The target was a Rhodospirillales protein containing a class III extradiol ring-cleavage dioxygenase subunit B domain. Its site combined histidine-bearing loops, a loop with exposed phenylalanines, and a helix carrying hydrophobic and charged side chains.

The target sequence, possibly a single domain of the protein, was: MDFTTLFLSHGSPMMVLEDTPTRRFLIELGRTIPKPPAVIAVSAHWQTSQPVLGFAAWPDKINDIFGFPAELYQLDYAPPGAPMVAARAADRLGESCRRDPGAGIDHSIWSVMSLMWPEADVPVVPLSVQPQAGAAHHYFLGRRLAPLVAEGVLVIGSGAATHNLEDYFRRKVKADIEPEVAEFTQWLAETAERGDVAALLDYRARAPHAEHNHPTEEHLLPFFVALGAAAHGEARRLHQDVDSGVLAMDAFGFR

The starting minibinder, 64 residues long, was: GHREEVRRQFLRLAPKLSPAMQREANHLFRLWEEEMDELEAAGEDPGGTTVEDDLFRFFRVAAL

In silico complex, binder last:
């Protein structure tokens, strides 16, 4: 299975410290796939009005989290950046793309990458999302990046398959998988695996419970970048788990 | 100190939340500040309260 792009549900940064099915999946994924020469990491937590690419040669780890154990703040994860890859990506994205020499990596990036590549030896270029621009915009950002993927750059979309935080916060105990979550993730996987890009881009209208599972879209938008960056639009669900019955942790590979 | 650090983190992170989550965050922070004022006026050490636990949990959820 030669996947060229990934969508990963990053979940809680506690995954770095606690044994979960998703933690085990990410560790094994990083050990199984060939190390890419660079990753373009699309972060649901970096939201901008125009696409922004990180150009730092040594991006800082951003402690963009609050209320967690000290070990997460003390984590020393410092992969290099890839400013030459960032420049090629920026050329492909066009004049609307901004270049940020000071951008670091937020927890959606370092929580995932530290599990996949604990040696911090895979260069990273962060890329922002535009929440108001929707799924098609992000799909076409991916299409513009496809030539870099063809040269071996790995695009990782870091988001969440479902992301109803209000529902998560109110449910203070573990619960059975919410039917709305199960129905949405089944639709997402089936639609992606049959290659129905038009239906995926129209997910707000077509997917069951789309607004319930994504009251705001930003955590699914990285999925569309990963989808668009793959040359053939072939998709497979690689992982399935649901945190507290509400937060789906699905992962997808594309080629 | 502790109180100043918590305020700094709240001010850094709360604006990044959705409007609905910002309203809840602001409510929890207001309750937390009132409790800190009460503890300070009583000459008691801050930290480790039920209101603070709720505020911290809210931000852990917001990081998802």
């Amino acid at each position: 299975m030669d996947f060229t792009t990934l969508f990963l549900s990053h979940g809680s940064p506690m995954m770095v410290l606690e044994d979960t099915p998703t933690r085990r999946f990410l560790i094994e994924l990083g050990r199984t796939i060939p190390k890419p020469p660079a990753v373009i990491a699309v972060s649901a937590h970096w939201q901008t009005s125009q696409p922004v690419l990180g150009f730092a040669a040594w991006p800082d780890k951003i402690n963009d989290i609050f209320g967690f154990p000290a070990e997460l703040y003390q984590l020393d994860y410092a992969p290099p950046g890839a400013p030459m890859v960032a420049a090629r990506a920026a050329d492909r994205l066009g004049e609307s793309c901004r270049r940020d020499p000071g951008a670091g990596i937020d927890h959606s990036i370092w929580s995932v990458m530290s599990l996949m590549w604990p040696e911090a030896d895979v260069p990273v270029v962060p890329l922002s999302v535009q929440p108001q621009a929707g799924a098609a915009h992000h799909y076409f950002l991916g299409r513009r990046l496809a030539p870099l993927v063809a040269e071996g750059v790995l695009v990782i979309g870091s988001g969440a398959a479902t992301h109803n935080l209000e529902d998560y916060f109110r449910r203070k105990v573990k619960a059975d998988i919410e039917p709305e979550v199960a129905e949405f993730t089944q639709w997402l996987a089936e639609t992606a695996e049959r290659g129905d890009v038009a239906a995926l881009l129209d997910y707000r209208a077509r997917a069951p419970h789309a607004e319930h599972n994504h009251p705001t879209e930003e955590h699914l938008l990285p999925f569309f970048v990963a989808l668009g960056a793959a040359a053939h639009g072939e998709a497979r669900r690689l992982h399935q788990d649901v945190d507290s019955g509400v937060l789906a942790m699905d992962a997808f590979g594309f080629r | 100190g502790h109180r100043e650090e918590v305020r700094r983190q709240f001010l850094r992170l709360a604006p990044k939340l959705s409007p609905a989550m910002q309203r809840e965050a602001n409510h929890l922070f207001r309750l937390w500040e009132e409790e800190m004022d009460e503890l300070e006026a009583a000459g008691e050490d801050p930290g480790g309260t039920t209101v603070e636990d709720d505020l911290f949990r809210f931000f852990r959820v917001a990081a998802l």

All structures and outcomes here were computed rather than measured, so read every effect on binding as a prediction.

Initially, the binder worked mostly through its third helix and terminal Leu64, while its first helix rested on target Phe66. Each design was made from the best so far, the incumbent, and compared with it.

The first design combined V6I and R12Q and ranked about level with the start. Isoleucine lay against target Phe66 as valine had. Binder Arg12 had only grazed target residues 63 to 65, so glutamine, which made no lasting contact, apparently gave up little.

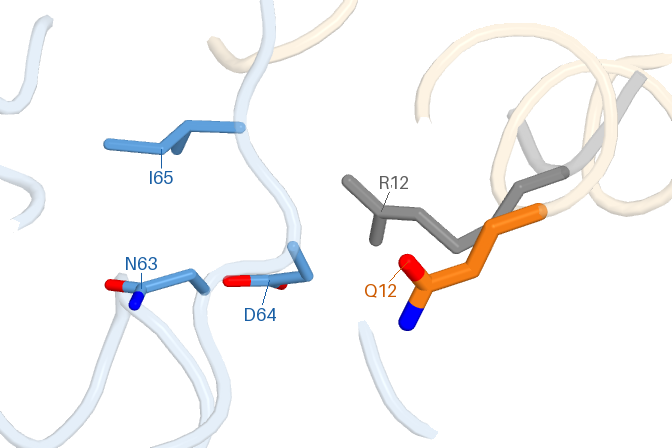
R12Q is shown near target Asn63, Asp64 and Ile65, with the old side chain gray, the new one orange and target residues blue. Throughout, dashed lines are the polar contacts of just the one model drawn; the description keeps to bonds found in a majority of the models.

V61K ranked far lower. Binder Val61 had nestled against target Leu165, Tyr168 and Phe169. Lysine lost Leu165, and binder Arg57 and Ala63 lost hydrogen bonds to the target. A long, charged side chain probably fitted this hydrophobic patch poorly.

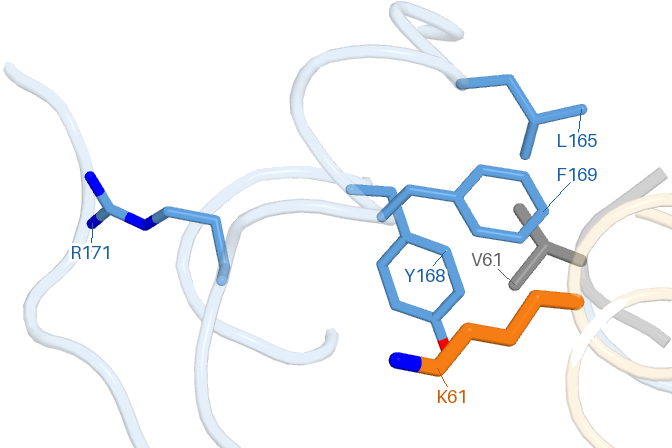
V61K is shown with target Leu165, Tyr168 and Phe169.

R12A left the ranking essentially unchanged. Alanine removed the same glancing contact as glutamine had, again suggesting that binder Arg12 contributed little.

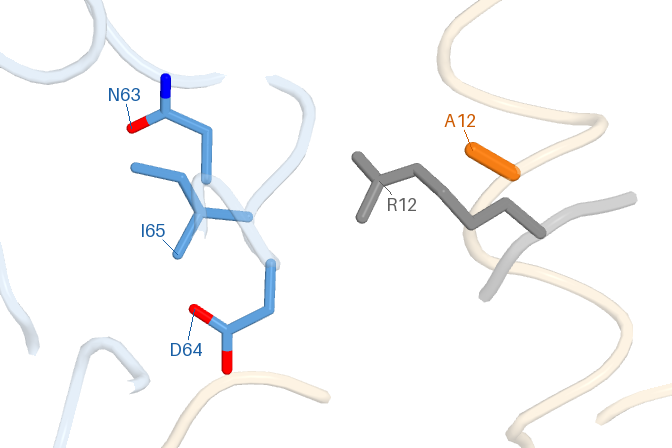
R12A is shown beside target Asn63, Asp64 and Ile65.

With R57Y, the design ranked higher and became the incumbent. Tyrosine still packed against target Phe169, though without arginine's hydrogen bond to that backbone. The binder also shifted: its Lys16 and Leu17 replaced Val6 and Gln9 on target Phe66, and its Glu24 replaced Met21 on target Leu165. The gain may have come from a ring that suited the hydrophobic surface, from the new seating, or both.

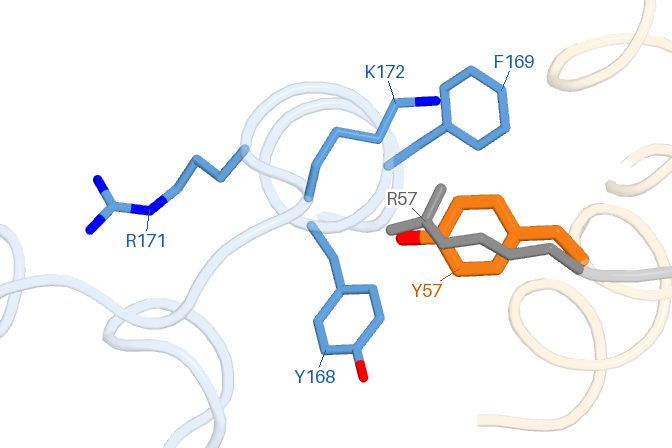
R57Y is shown with target Tyr168, Phe169 and Lys172.

Pairing L31I with W32F made no real difference to the rank. Both second-helix positions stayed on target Phe169, and isoleucine also reached target Arg170. The smaller ring at binder position 32 seemed sufficient, but neither change was kept.

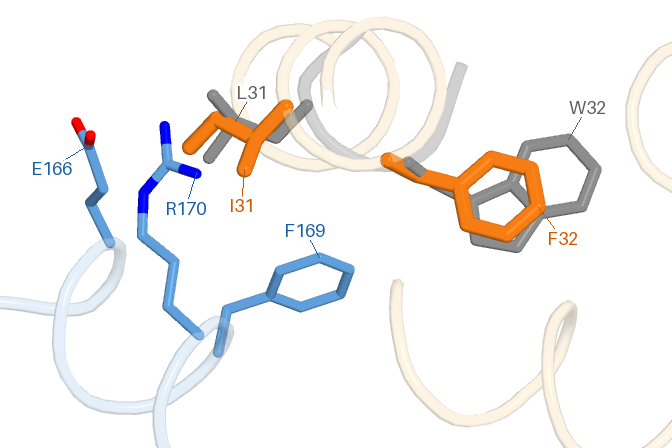
L31I and W32F are shown against target Glu166, Phe169 and Arg170.

L31I alone also ranked alongside the incumbent. It again added target Arg170 to its contacts with Glu166 and Phe169, a reminder that an extra contact need not improve predicted binding.

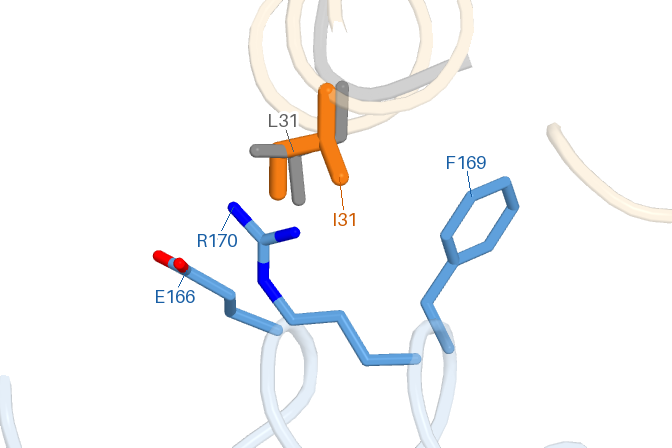
L31I is shown with target Glu166, Phe169 and Arg170.

Y57I with L64V roughly tied, and the incumbent stayed. Isoleucine held on to target Phe169. Valine preserved the terminal packing against target Leu165, Tyr168 and Leu247, along with backbone hydrogen bonds to target His45, His163 and His219. Both positions appeared to accept another hydrophobic side chain.

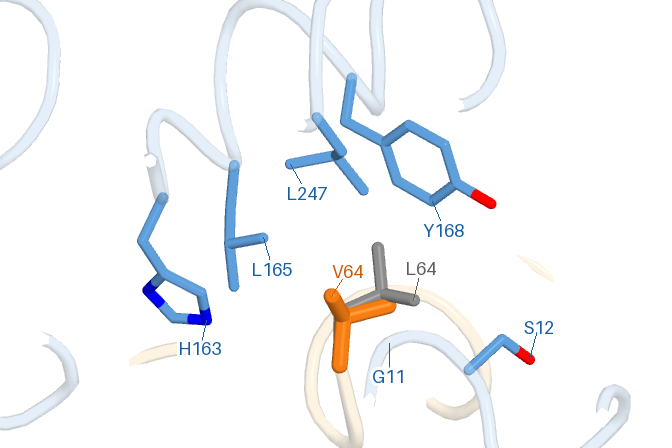
L64V is shown among target Ser12, His163, Leu165, Tyr168 and Leu247.

The design carrying A20T and E24L ranked lower. Threonine made firmer contact with target Gln47, but leucine scarcely reached target Leu165, where glutamate had packed. Hydrogen bonds from binder His27 to target Glu166 and binder Ala63 to target His45 also disappeared. Either change could have been responsible, but a greasier side chain had not delivered closer packing.

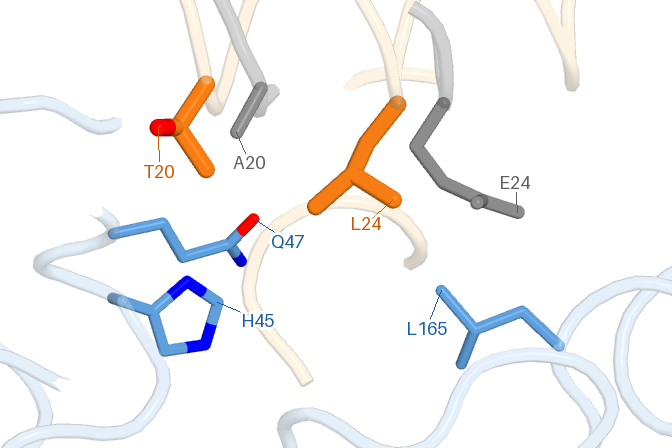
A20T and E24L are shown with target His45, Gln47 and Leu165.

L28A together with F59I ranked far lower. Alanine hardly reached target Phe169, which leucine had covered. Isoleucine remained on target Phe66, but without an aromatic ring, and binder Lys16 and Phe58 lost their packing too. Thinner cover over both target phenylalanines was a plausible cause, though the two changes could not be separated.

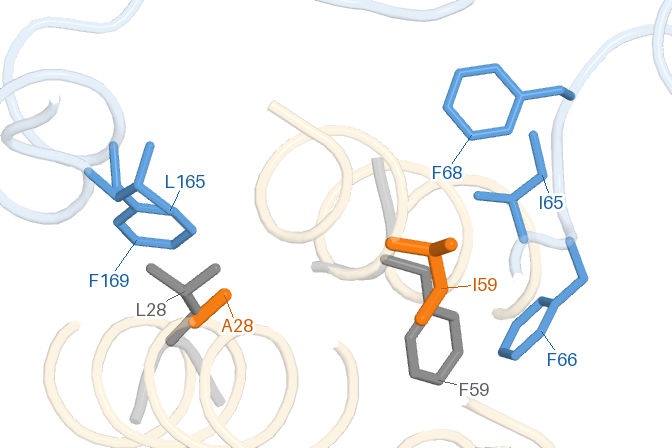
L28A and F59I are shown with target Phe66, Phe68, Leu165 and Phe169.

Combining F56Y and L64S lowered the rank. Tyrosine kept target Gly67 and added Phe66. Serine retained the backbone hydrogen bonds to the target histidines but lost all of leucine's packing. Since valine had preserved that packing and the rank, the missing hydrophobic side chain was the likelier cause.

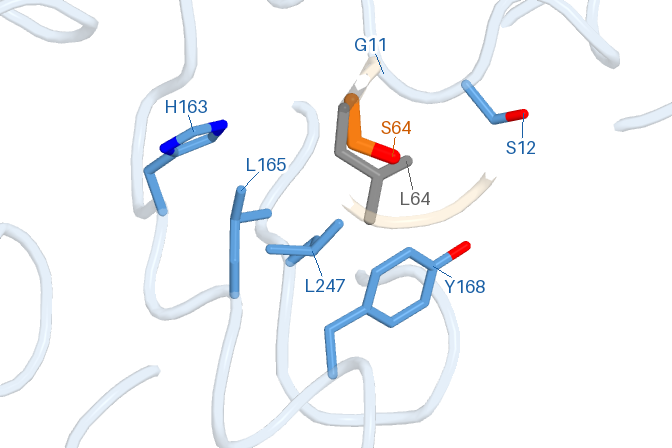
L64S is shown among target Ser12, His163, Leu165, Tyr168 and Leu247.

L17F with L31I ranked higher, and both were carried forward. In the binder's loop, Phe17 kept leucine's contact with target Phe66 and added Asp64, to which binder Ser18 now formed hydrogen bonds. Binder Ile31 reached target Arg170 as before. Because L31I alone had been neutral, the gain probably depended on the phenylalanine, whose broad ring may have settled the two loops together.

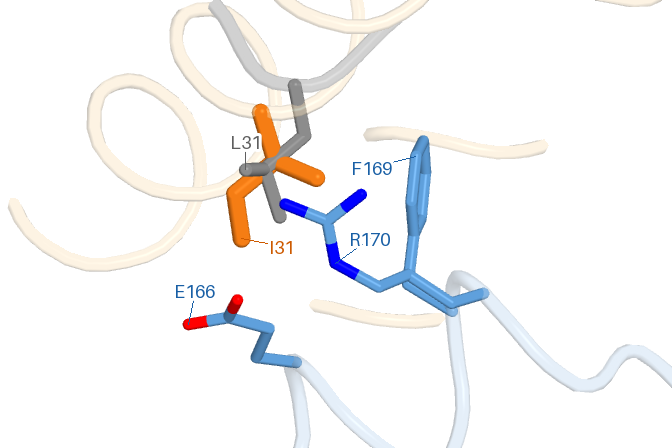
L31I is shown beside target Glu166, Phe169 and Arg170.

Against this incumbent, F56M plus F59K ranked far lower. Methionine largely withdrew from target Phe66 and Gly67, while lysine placed a charged side chain against the Phe66 ring. Binder Phe17 and Ser18 also lost contacts with target Asp64. Removing both aromatics seemed to loosen the hold on this loop.

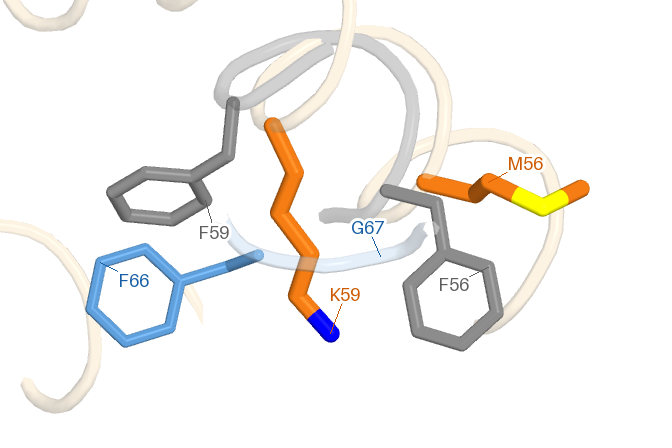
F56M and F59K are shown with target Phe66 and Gly67.

E24Q with the reversal Y57R ranked lower. Glutamine lost the packing on target Leu165. Arginine matched tyrosine's packing and the hydrogen bond it now made to target Phe169, yet the binder shifted, its Val6 and Gln9 returning to target Phe66 as its Phe17 left. That suggested position 57 influenced the overall seating, although E24Q may have contributed.

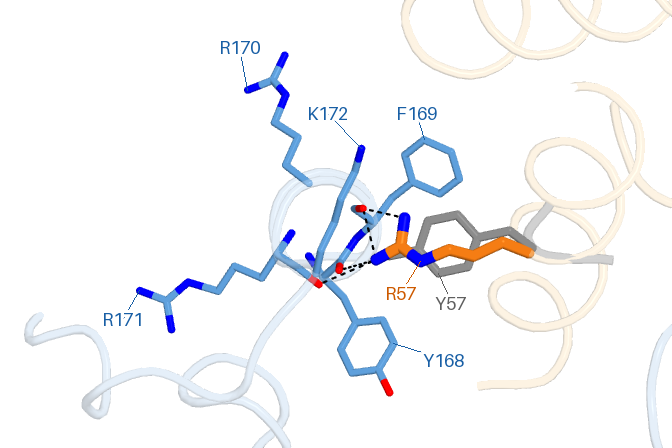
Y57R is shown with target Tyr168, Phe169, Arg170 and Lys172.

A far lower rank followed L28S and R60K. Serine still touched target Phe169 but lost Leu165. Lysine stayed on target Gly67 and Phe68 without arginine's hydrogen bond to the Gly67 backbone. Both designs that shrank binder Leu28 had thus fared badly, hinting that its bulk mattered, though each carried another change.

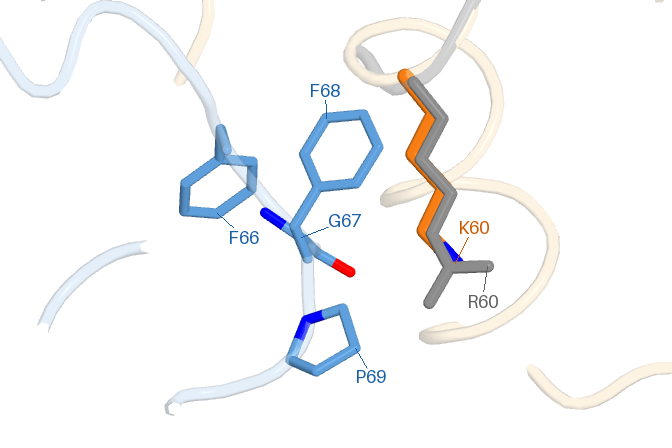
R60K is shown beside target Phe66, Gly67, Phe68 and Pro69.

F58I and R60H together ranked higher, giving a new incumbent. Isoleucine maintained the contact with target Phe169. Histidine stayed on target Phe68 but traded Gly67 for packing and a hydrogen bond with target Ser12. A compact polar ring may have suited that space, though neither change was tested alone.

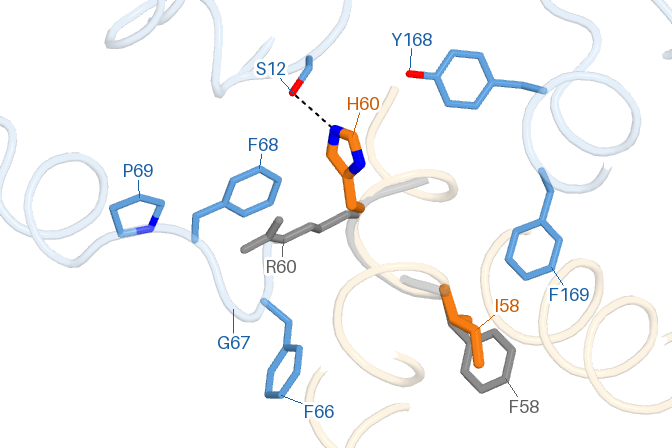
F58I and R60H are shown with target Ser12, Gly67, Phe68 and Phe169.

H27F with F29L ranked about the same and was not kept. Phenylalanine leaned on target Glu166, which histidine had only brushed, while binder position 29 made no persistent contact with either side chain. Both appeared peripheral.

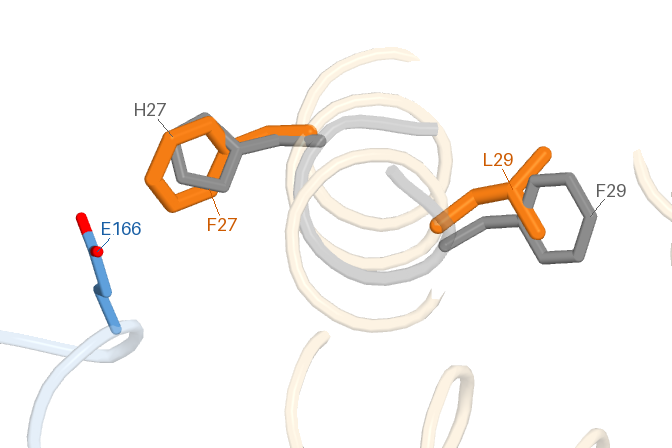
H27F and F29L are shown with target Glu166.

E24D plus F56A also held level, leaving the incumbent in place. Aspartate stayed on target Leu165, despite approaching the like charge of target Glu218. Alanine gave up packing on target Gly67 and Phe68, and binder His60 lost its hydrogen bond to target Ser12. The contacts did not explain why this cost so little. Still, binder Phe56 looked dispensable here, which cast suspicion on F59K in the earlier pair.

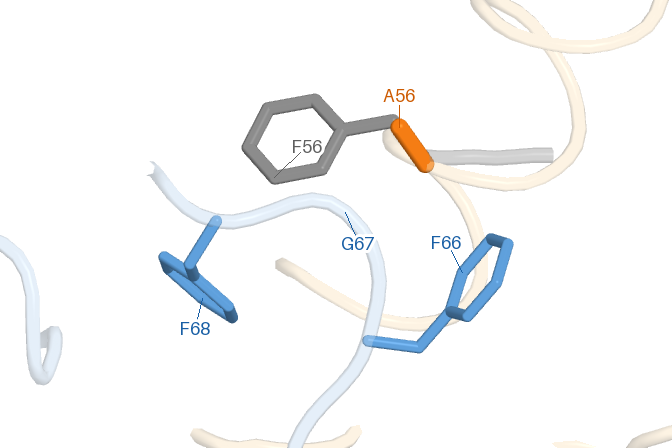
F56A is shown with target Phe66, Gly67 and Phe68.

The best design overall carried L17F, L31I, R57Y, F58I and R60H. It ranked far higher than the start, and its interface was predicted with confidence.

Its sequence was: GHREEVRRQFLRLAPKFSPAMQREANHLFRIWEEEMDELEAAGEDPGGTTVEDDLFYIFHVAAL

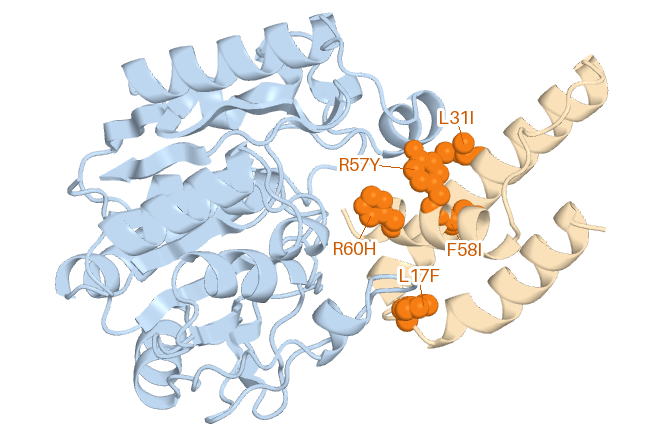
The final complex is shown with the target pale blue, the binder pale orange and side chains that differ from the start as orange spheres.

So what did this target want? The predictions favored hydrophobic cover over two patches. On the target's Phe66 loop, that meant aromatic rings at binder positions 17 and 59, with binder Ser18 hydrogen bonding to target Asp64 and binder His60 between target Ser12 and Phe68. On the target helix bearing Leu165, Tyr168 and Phe169, it meant a bulky leucine at binder position 28, valine at 61, and tyrosine at 57, with some latitude among hydrophobic side chains at 31, 57 and 58. At the binder's end, the predictions favored leucine or valine at 64, with the backbone hydrogen bonding to the target histidines.

The clearest thing to avoid was lysine at binder position 61. Less certainly, since the evidence came from paired changes, the predictions also disfavored shrinking position 28, removing the ring at 59, placing serine at 64, or losing the acidic side chain at 24.